# Fitting a helical minibinder to a YdhG-like domain

This site on a bacterial YdhG-like domain-containing protein mixes aromatic rings with charged and polar groups, spread over strands and loops. The chemical problem is to cover oily surface without crowding it or stranding a charge away from water.

Target sequence: MTTQRPTTIAEYIQAAPAKGKPHLQRVYAILKSVAPEAEEAIKWGTPFFLEPRFLFAFSAHKAHLNFTLTEADWDVFRIELEKHKTTKNFLQVPYDQAVPEALIRTIAEHRLRVVSEREDDAFW

Starting minibinder, 94 residues: SNLYDPKVWARILAEADEKLEALVDRLDKNRGNVATVREVLAELEKVLRTLQQFFRLLESGELTGVSSKNIRRGADMLIAARHAIAEAKDALSN

A model of the two together, with the target as the first chain:
């Protein structure tokens, strides 16, 4: 029997642990509202938002979700990020804790603004 | 190898793409196997170093002529490799 892999973010969330679905749905809704025109993809097993370059990525785990952070996010949001569970590369949101919606939205809005203001040939 | 040739990098990126896909799949299927996860982590770190070299060469101007499609491919893979590395480390720490 061939194992089906999610091909959309909606399918990815549906396949995630049941305890995490409300959190994942909420994070997805926030990101979609910030960047409604971004391309959505599952690449290498991971939800991506692209416009046309990387904007956002997140992933579902057994007891938490990860929202991908960049060095630029740390440069701007260190004080707020240090109030939450983080690694160098992720804001981690346990499913038994509230989604930090304002923080995620603010990071996402900043990242979209940075990407949209680039007018040169640099992609990185 | 000729690391200043965009055709060489087109091939390197295609090979990295296939390897990254396989490594992510292997991690997903073996999260409880410490030896396998450590092996996957080491291979992911090699993929990451290759992609970092690619972008260093682009940023320095030493590599030119890479298509926009391949630059985007490399950028997406860099982010996914970092994601997968963090996943592998999470699996090793429980």
């Amino acid at each position: 029997m061939t194992t089906q892999r999610p091909t959309t973010i909606a399918e990815y969330i549906q396949a995630a642990p049941a305890k995490g679905k409300p959190h994942l749905q909420r994070v997805y809704a926030i990101l979609k509202s910030v960047a409604p025109e971004a391309e959505e993809a599952i690449k290498w097993g991971t939800p991506f938002f692209l416009e046309p370059r990387f904007l956002f990525a997140f992933s579902a785990h057994k007891a938490h979700l990860n929202f991908t952070l960049t060095e630029a996010d740390w440069d701007v949001f260190r004080i707020e990020l240090e109030k939450h569970k983080t690694t160098k590369n992720f804001l981690q949101v346990p499913y038994d804790q509230a989604v930090p919606e304002a923080l995620i939205r603010t990071i996402a809005e900043h990242r979209l603004r940075v990407v949209s203001e680039r007018e040169d040939d640099a992609f990185w | 190898s000729n690391l200043y040739d965009p055709k060489v990098w087109a091939r390197i990126l295609a090979e990295a793409d296939e390897k990254l896909e396989a490594l992510v799949d292997r991690l997903d299927k073996n999260r409880g196997n410490v030896a396998t996860v450590r092996e996957v982590l080491a291979e992911l770190e090699k993929v990451l170093r290759t992609l970092q070299q690619f972008f260093r060469l682009l940023e320095s101007g030493e590599l030119t002529g890479v298509s926009s499609k391949n630059i985007r491919r490399g950028a997406d893979m860099l982010i996914a490799a970092r994601h997968a590395i963090a996943e592998a480390k999470d699996a090793l720490s429980n």

All structures and binding outcomes here are computed, and none has been checked by experiment. Each variant is compared with the baseline, the best design so far. Target residues are marked as such, and all other residues and all substitutions belong to the binder.

## Helix 3 and its supporting scaffold

Problem: What is the binding consequence of A80L, in helix 3?

Solution: Predicted binding is greatly reduced. Ala80 rests against target Trp44, whereas the leucine variant cannot be placed reliably on the target. A methyl group probably fits where a longer, branched side chain cannot, and Ala80 stays.

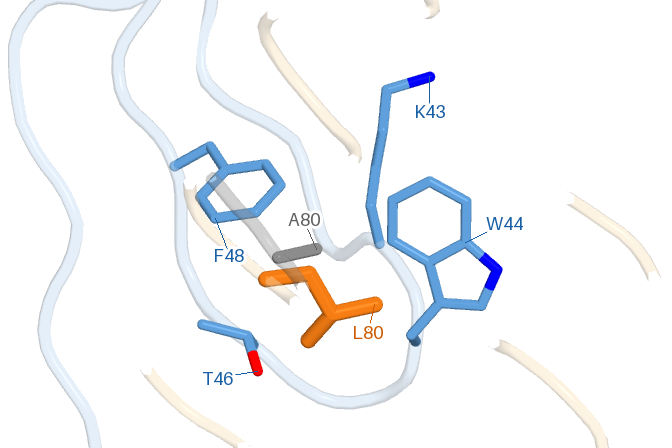
A80L is shown with the old side chain in gray, the new one in orange, and target Lys43, Trp44, Thr46 and Phe48 in blue. In every panel, a dashed line is a polar contact in that particular model; a bond that most other predictions lack is treated as absent in the text.

Problem: Do R72I and I79L together make the binder stick better?

Solution: No, they make predicted binding worse. In the baseline, Arg72 grazes target Pro52 and Ile79 lies against target Phe48 and Phe54. The variant has no dependable binding geometry and is dropped. Either the lost charge or the altered branching could be responsible.

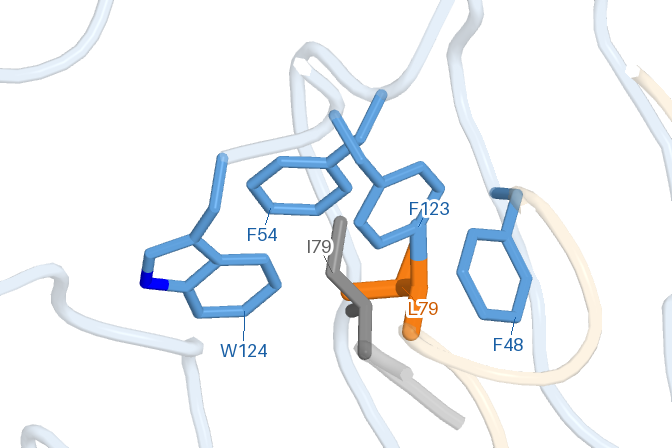
I79L is shown with target Phe48, Phe54, Phe123 and Trp124.

Problem: If R72I and M77Y were the only differences from the baseline, would binding remain the same?

Solution: No, it is predicted to fall sharply. Met77 normally touches target Trp44, and this variant yields no trustworthy complex. A rigid tyrosine may fit less well than flexible methionine, but both rejected pairs include R72I, so the blame cannot be assigned.

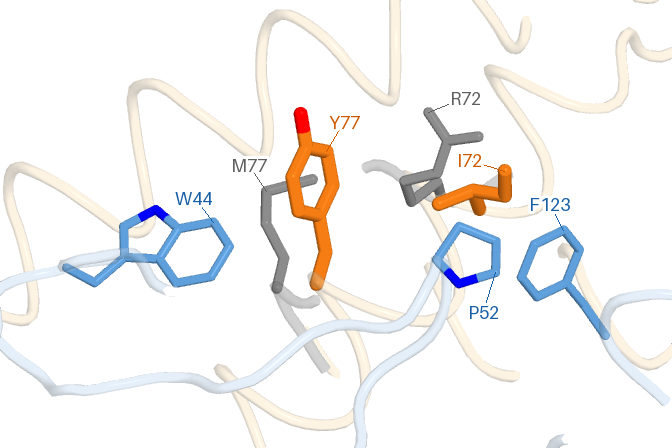
R72I and M77Y appear with target Trp44, Pro52 and Phe123.

Problem: Could V34P, in helix 2, weaken the interaction?

Solution: Unlikely; it is expected to strengthen it greatly. Neither valine nor proline keeps contact with the target here. Elsewhere, Asp76 gains contact with target Phe48, Arg82 with target Asn89, and His83 with target Ala57, while Glu87 loses its hydrogen bond to target Ser59. Proline often suits the start of a helix and may settle the bundle, an indirect effect that the contacts cannot establish. V34P joins the baseline.

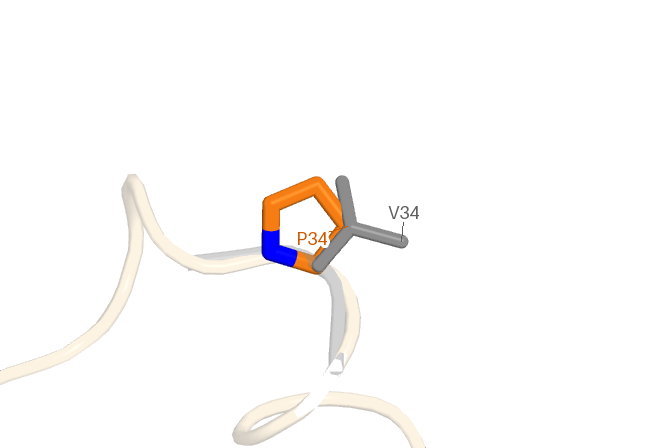
V34P is shown with the old binder laid onto the new pose and no target residue near enough to draw.

Problem: How do I79W and A86Q, both in helix 3, affect binding?

Solution: Predicted binding is enhanced, and both are carried forward. Trp79 keeps isoleucine's contacts with target Phe48 and Phe54 and extends to target Thr68, Leu69, Thr70 and Asn89. Gln86, like alanine, lies against target Phe90. Ile71 now meets target Asp121 and Leu78 meets target Trp124, although His83 loses its hydrogen bond to target Thr68. This comparison alone cannot credit either substitution.

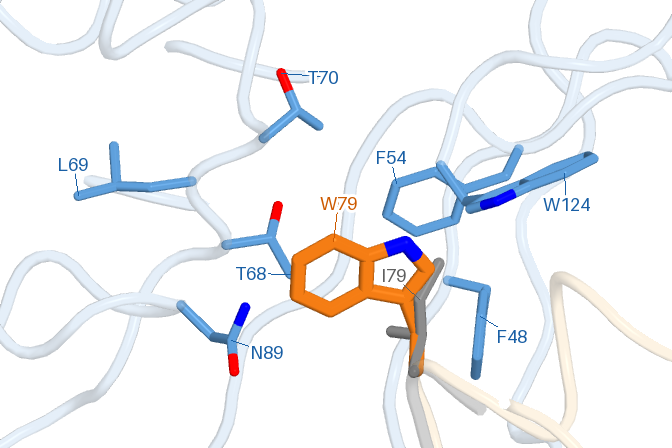
I79W appears among target Phe48, Phe54, Thr68, Leu69, Thr70, Asn89 and Trp124.

## The target's C-terminal tail

Problem: Does F55K, in helix 2, give a tighter hold on the target?

Solution: No, predicted binding stays roughly where it was. Lys55 keeps phenylalanine's contact with target Trp124, adds target Phe123 and forms a salt bridge with target Glu71. Lysine's carbon chain can lie along a ring while its tip pairs with an acid, but the cost of shedding water may offset the gain. Phe55 stays.

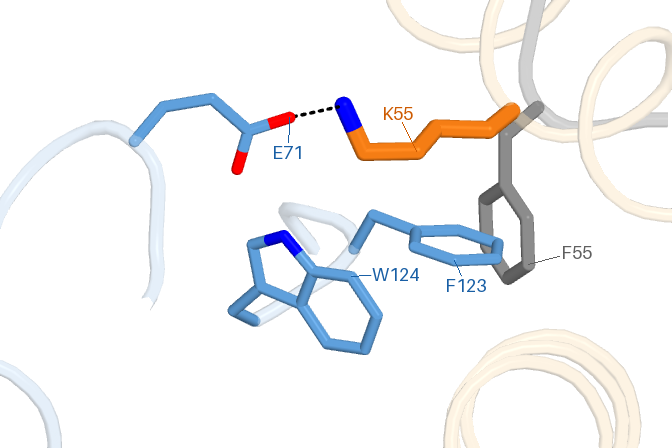
F55K is shown with target Glu71, Phe123 and Trp124.

Problem: With F55A as the only change, would binding remain the same?

Solution: Yes, it is predicted to remain about the same. Ala55 still touches target Trp124 and, along with binder Phe54, Leu58 and Leu78, picks up target Phe123. A large ring at position 55 appears dispensable, but the baseline is unchanged.

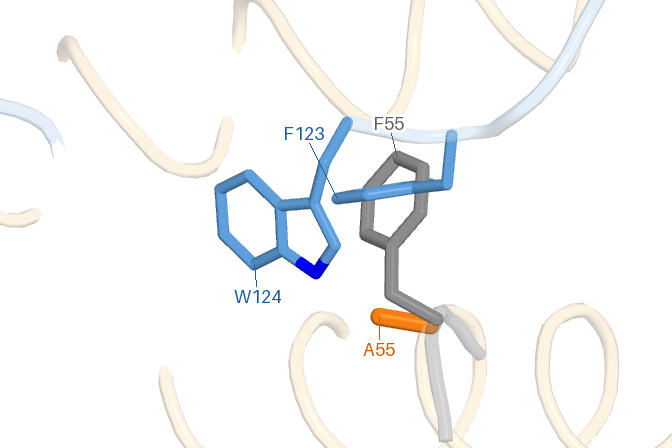
F55A appears beside target Phe123 and Trp124.

Problem: Could I71A, in helix 3, loosen the complex?

Solution: Unlikely; modelled binding stays similar. Ile71 rests on target Asp121, whereas alanine only brushes target Asp121 and Phe123, and Leu78 loses touch with target Trp124. This packing seems to contribute little. Ile71 is retained.

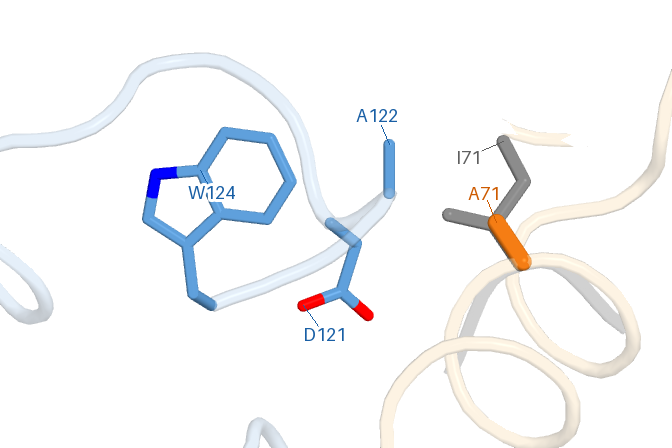
I71A is shown with target Asp121, Ala122 and Trp124.

## The strand face and its flanking loops

Problem: What do W79I and R82L together mean for binding?

Solution: Predicted binding is essentially unaltered, so the baseline stands. Ile79 keeps target Phe48 and Phe54 as partners and trades tryptophan's other contacts for target Phe123 and Trp124. Leu82 keeps arginine's contact with target Asn89 but loses target Phe90. His83 regains its hydrogen bond to target Thr68. A neutral pair can conceal opposing effects.

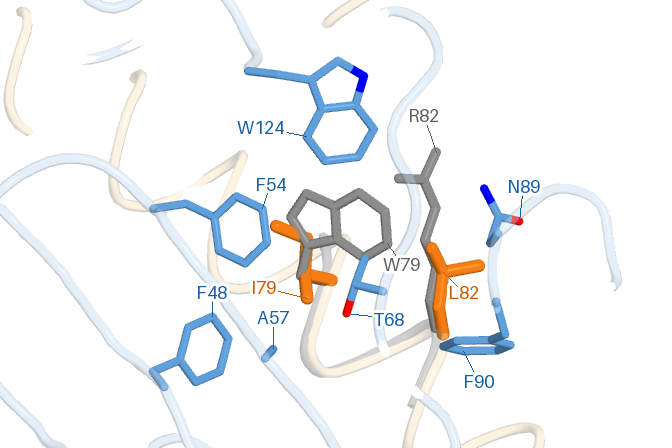
W79I and R82L appear with target Phe48, Phe54, Thr68, Asn89, Phe90 and Trp124.

Problem: Does I71R make the binder stick better?

Solution: No, it makes predicted binding far worse and is rejected. Where isoleucine simply touches target Asp121, arginine adds a salt bridge and a hydrogen bond to that residue's backbone. Farther away, Asp90 loses a backbone hydrogen bond to target Lys62 and exchanges packing for a hydrogen bond at target His61. These contacts do not explain so large a drop, and they show that an attractive charge pair guarantees nothing.

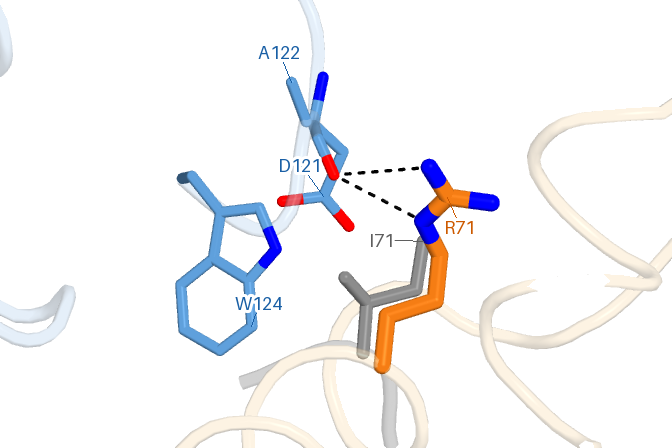
I71R appears beside target Asp121, Ala122 and Trp124.

Problem: If helix 1 carried L20Y and D25L, would binding remain the same?

Solution: No, it is expected to decrease steeply. In the baseline, Leu20 sits against target Trp44 and Asp25 forms a salt bridge with target Arg5. The variant finds no reliable placement and is discarded. Crowding by tyrosine, loss of the charge pair, or both could be the cause.

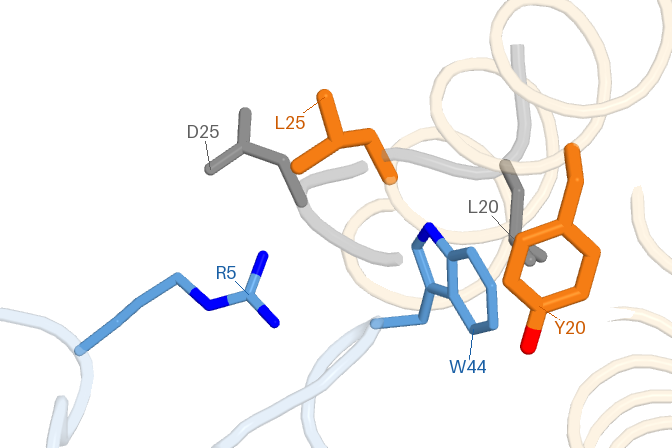
L20Y and D25L are shown with target Arg5 and Trp44.

Problem: Could R82L alone weaken the interaction?

Solution: Unlikely; computed binding stays similar. Leucine again touches target Asn89 without reaching target Phe90 as arginine does, and His83 recovers its hydrogen bond to target Thr68. With Trp79 present, the charge at position 82 seems unnecessary. Removing it brings no advantage, so Arg82 stays.

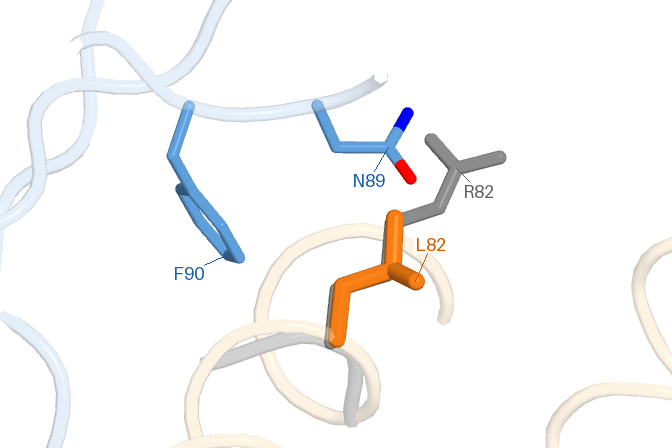
R82L appears beside target Asn89 and Phe90.

Problem: What is the binding consequence of W79I alone?

Solution: Predicted binding is enhanced, and Ile79 returns to the baseline. It covers target Phe48, Phe54 and Trp124, giving up tryptophan's reach to target Thr68, Leu69, Thr70 and Asn89. His83 again forms a hydrogen bond to target Thr68. A compact side chain may suit the aromatic patch without crowding its polar border.

That hydrogen bond cannot be the whole explanation, since it also returns in variants that gain nothing. The earlier neutral pair suggests that R82L cancels the benefit of Ile79. The new baseline also differs from the V34P design only by A86Q, which isolates glutamine as helpful, perhaps through fuller coverage of target Phe90.

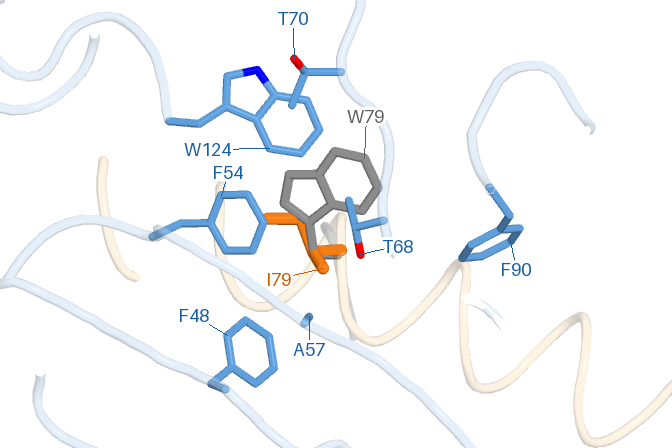
W79I appears among target Phe48, Phe54, Ala57, Thr68, Thr70, Phe90 and Trp124.

## The helix 2 edge

Problem: Does E59R improve the binder's grip?

Solution: No, predicted binding hardly moves. Glu59 has no lasting target contact, while arginine forms a salt bridge with target Glu71. Water probably competes well for charges at this edge, leaving little net benefit. Glu59 is kept.

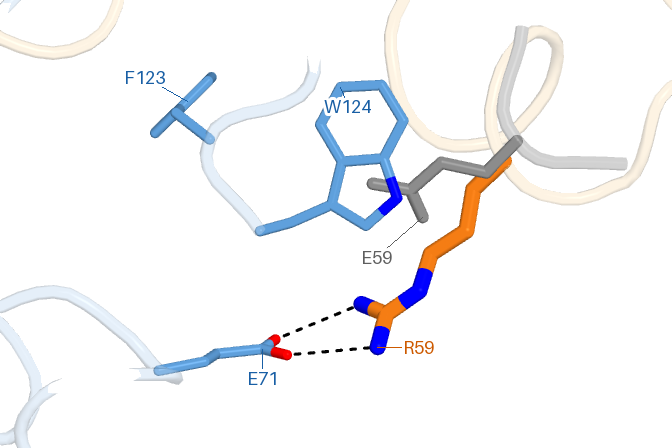
E59R is shown with target Glu71, Phe123 and Trp124.

Problem: If F55K were the only difference from this Ile79 baseline, would binding remain the same?

Solution: Yes, it is expected to stay much the same. Phe55 makes no persistent contact in this setting. Lysine pairs with target Glu71 and lies against target Phe123 and Trp124, while Ile71 loses target Asp121. Position 55 again looks tolerant, and the substitution is not adopted.

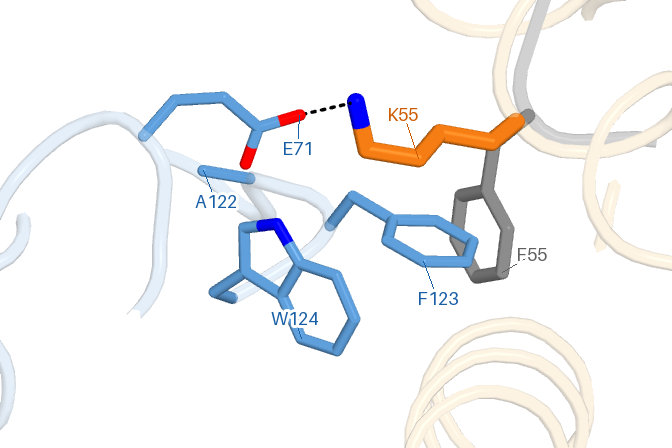
F55K appears with target Glu71, Ala122, Phe123 and Trp124.

## Around target Trp44 and Arg5

Problem: Could R73L, in helix 3, weaken binding?

Solution: Unlikely; the prediction is for similar binding. Arg73 only skims target Trp44 and leucine settles against it, but Asp76 loses packing with target Lys43. The changes may balance, and Arg73 remains.

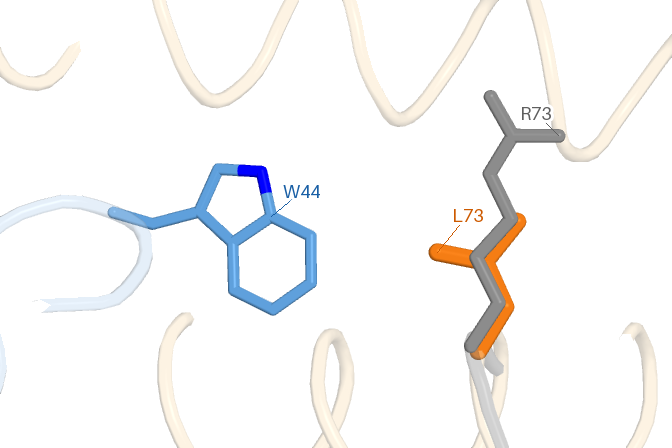
R73L is shown beside target Trp44.

Problem: How does D28I, in helix 1, affect binding?

Solution: Modelled binding is essentially unaltered. Aspartate and isoleucine both rest against target Arg5. Asp28 has no salt bridge to lose, which may be why its charge is expendable. The baseline keeps it.

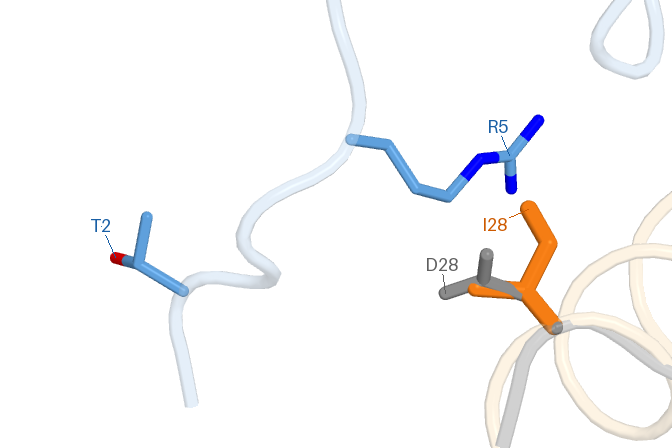
D28I appears with target Thr2 and Arg5.

Problem: Do M77F and N94S make the binder stick better?

Solution: No, predicted binding worsens, and neither is kept. Phe77 touches target Trp44 as methionine does, while terminal position 94 has no stable target contact with either side chain. Arg72 gains contact with target Asp121. A poorer fit of the rigid ring is plausible and would agree with the M77Y pair, but neither variant isolates position 77.

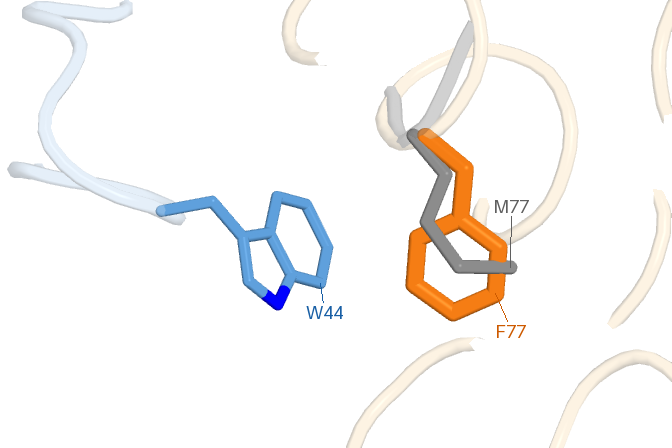
M77F is shown beside target Trp44.

Problem: With D76F as the only change, would binding remain the same?

Solution: Yes, it is predicted to remain about level. Asp76 touches target Lys43, Trp44 and Phe48 and forms a salt bridge with that lysine. Phenylalanine forfeits the bridge, keeps the packing and reaches target Leu50, Arg53 and Phe54. Broader nonpolar contact may repay the lost charge pair. Asp76 stays.

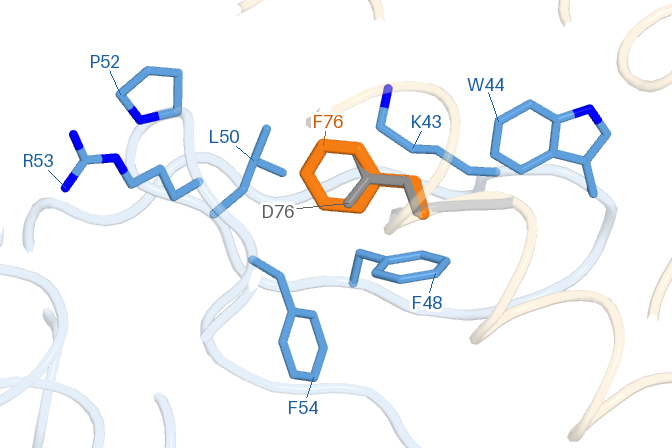
D76F appears among target Lys43, Trp44, Phe48, Leu50, Pro52, Arg53 and Phe54.

## The whole interface

The best design overall carries V34P and A86Q and is predicted to bind far better than the starting design.

Its sequence: SNLYDPKVWARILAEADEKLEALVDRLDKNRGNPATVREVLAELEKVLRTLQQFFRLLESGELTGVSSKNIRRGADMLIAARHAIQEAKDALSN

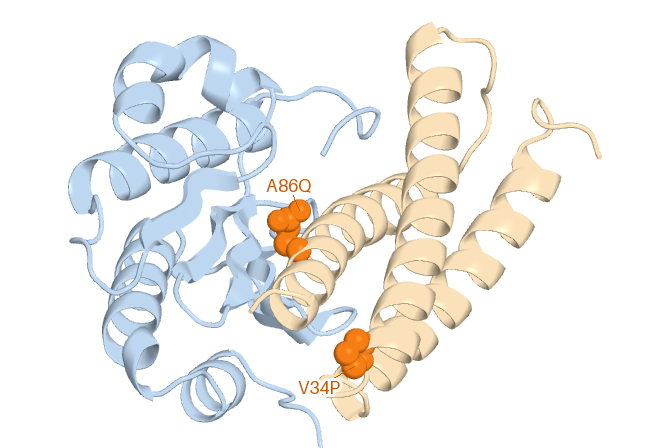
The whole final complex shows the target in pale blue, the binder in pale orange, and side chains that differ from the start as orange spheres.

The predictions favor a binder that surrounds target Trp44 with helices 1 and 3. Leu20, Val24, Met77 and a small Ala80 supply nonpolar surface, and Asp17 adds a hydrogen bond. Nearby, acidic Glu21 and Asp25 pair with target Arg5.

Across the strands, they favor compact, branched Ile79 on target Phe48 and Phe54, and Gln86 on target Phe90, with Arg82 retained. Polar His83 forms hydrogen bonds to target Ser59 and Thr68, and Asp90 engages the loop at target His61 and Lys62. Away from the contact surface, proline is preferred at position 34.

Positions 28, 55, 59, 73 and 76 tolerate the replacements tried, though extra contacts there bring no clear predicted gain. The predictions argue against leucine-sized bulk at 80, arginine at 71 and tryptophan at 79. Less certainly, because the evidence comes from pairs, they also discourage aromatic rings at 20 or 77 and removing the charges at 25 or 72.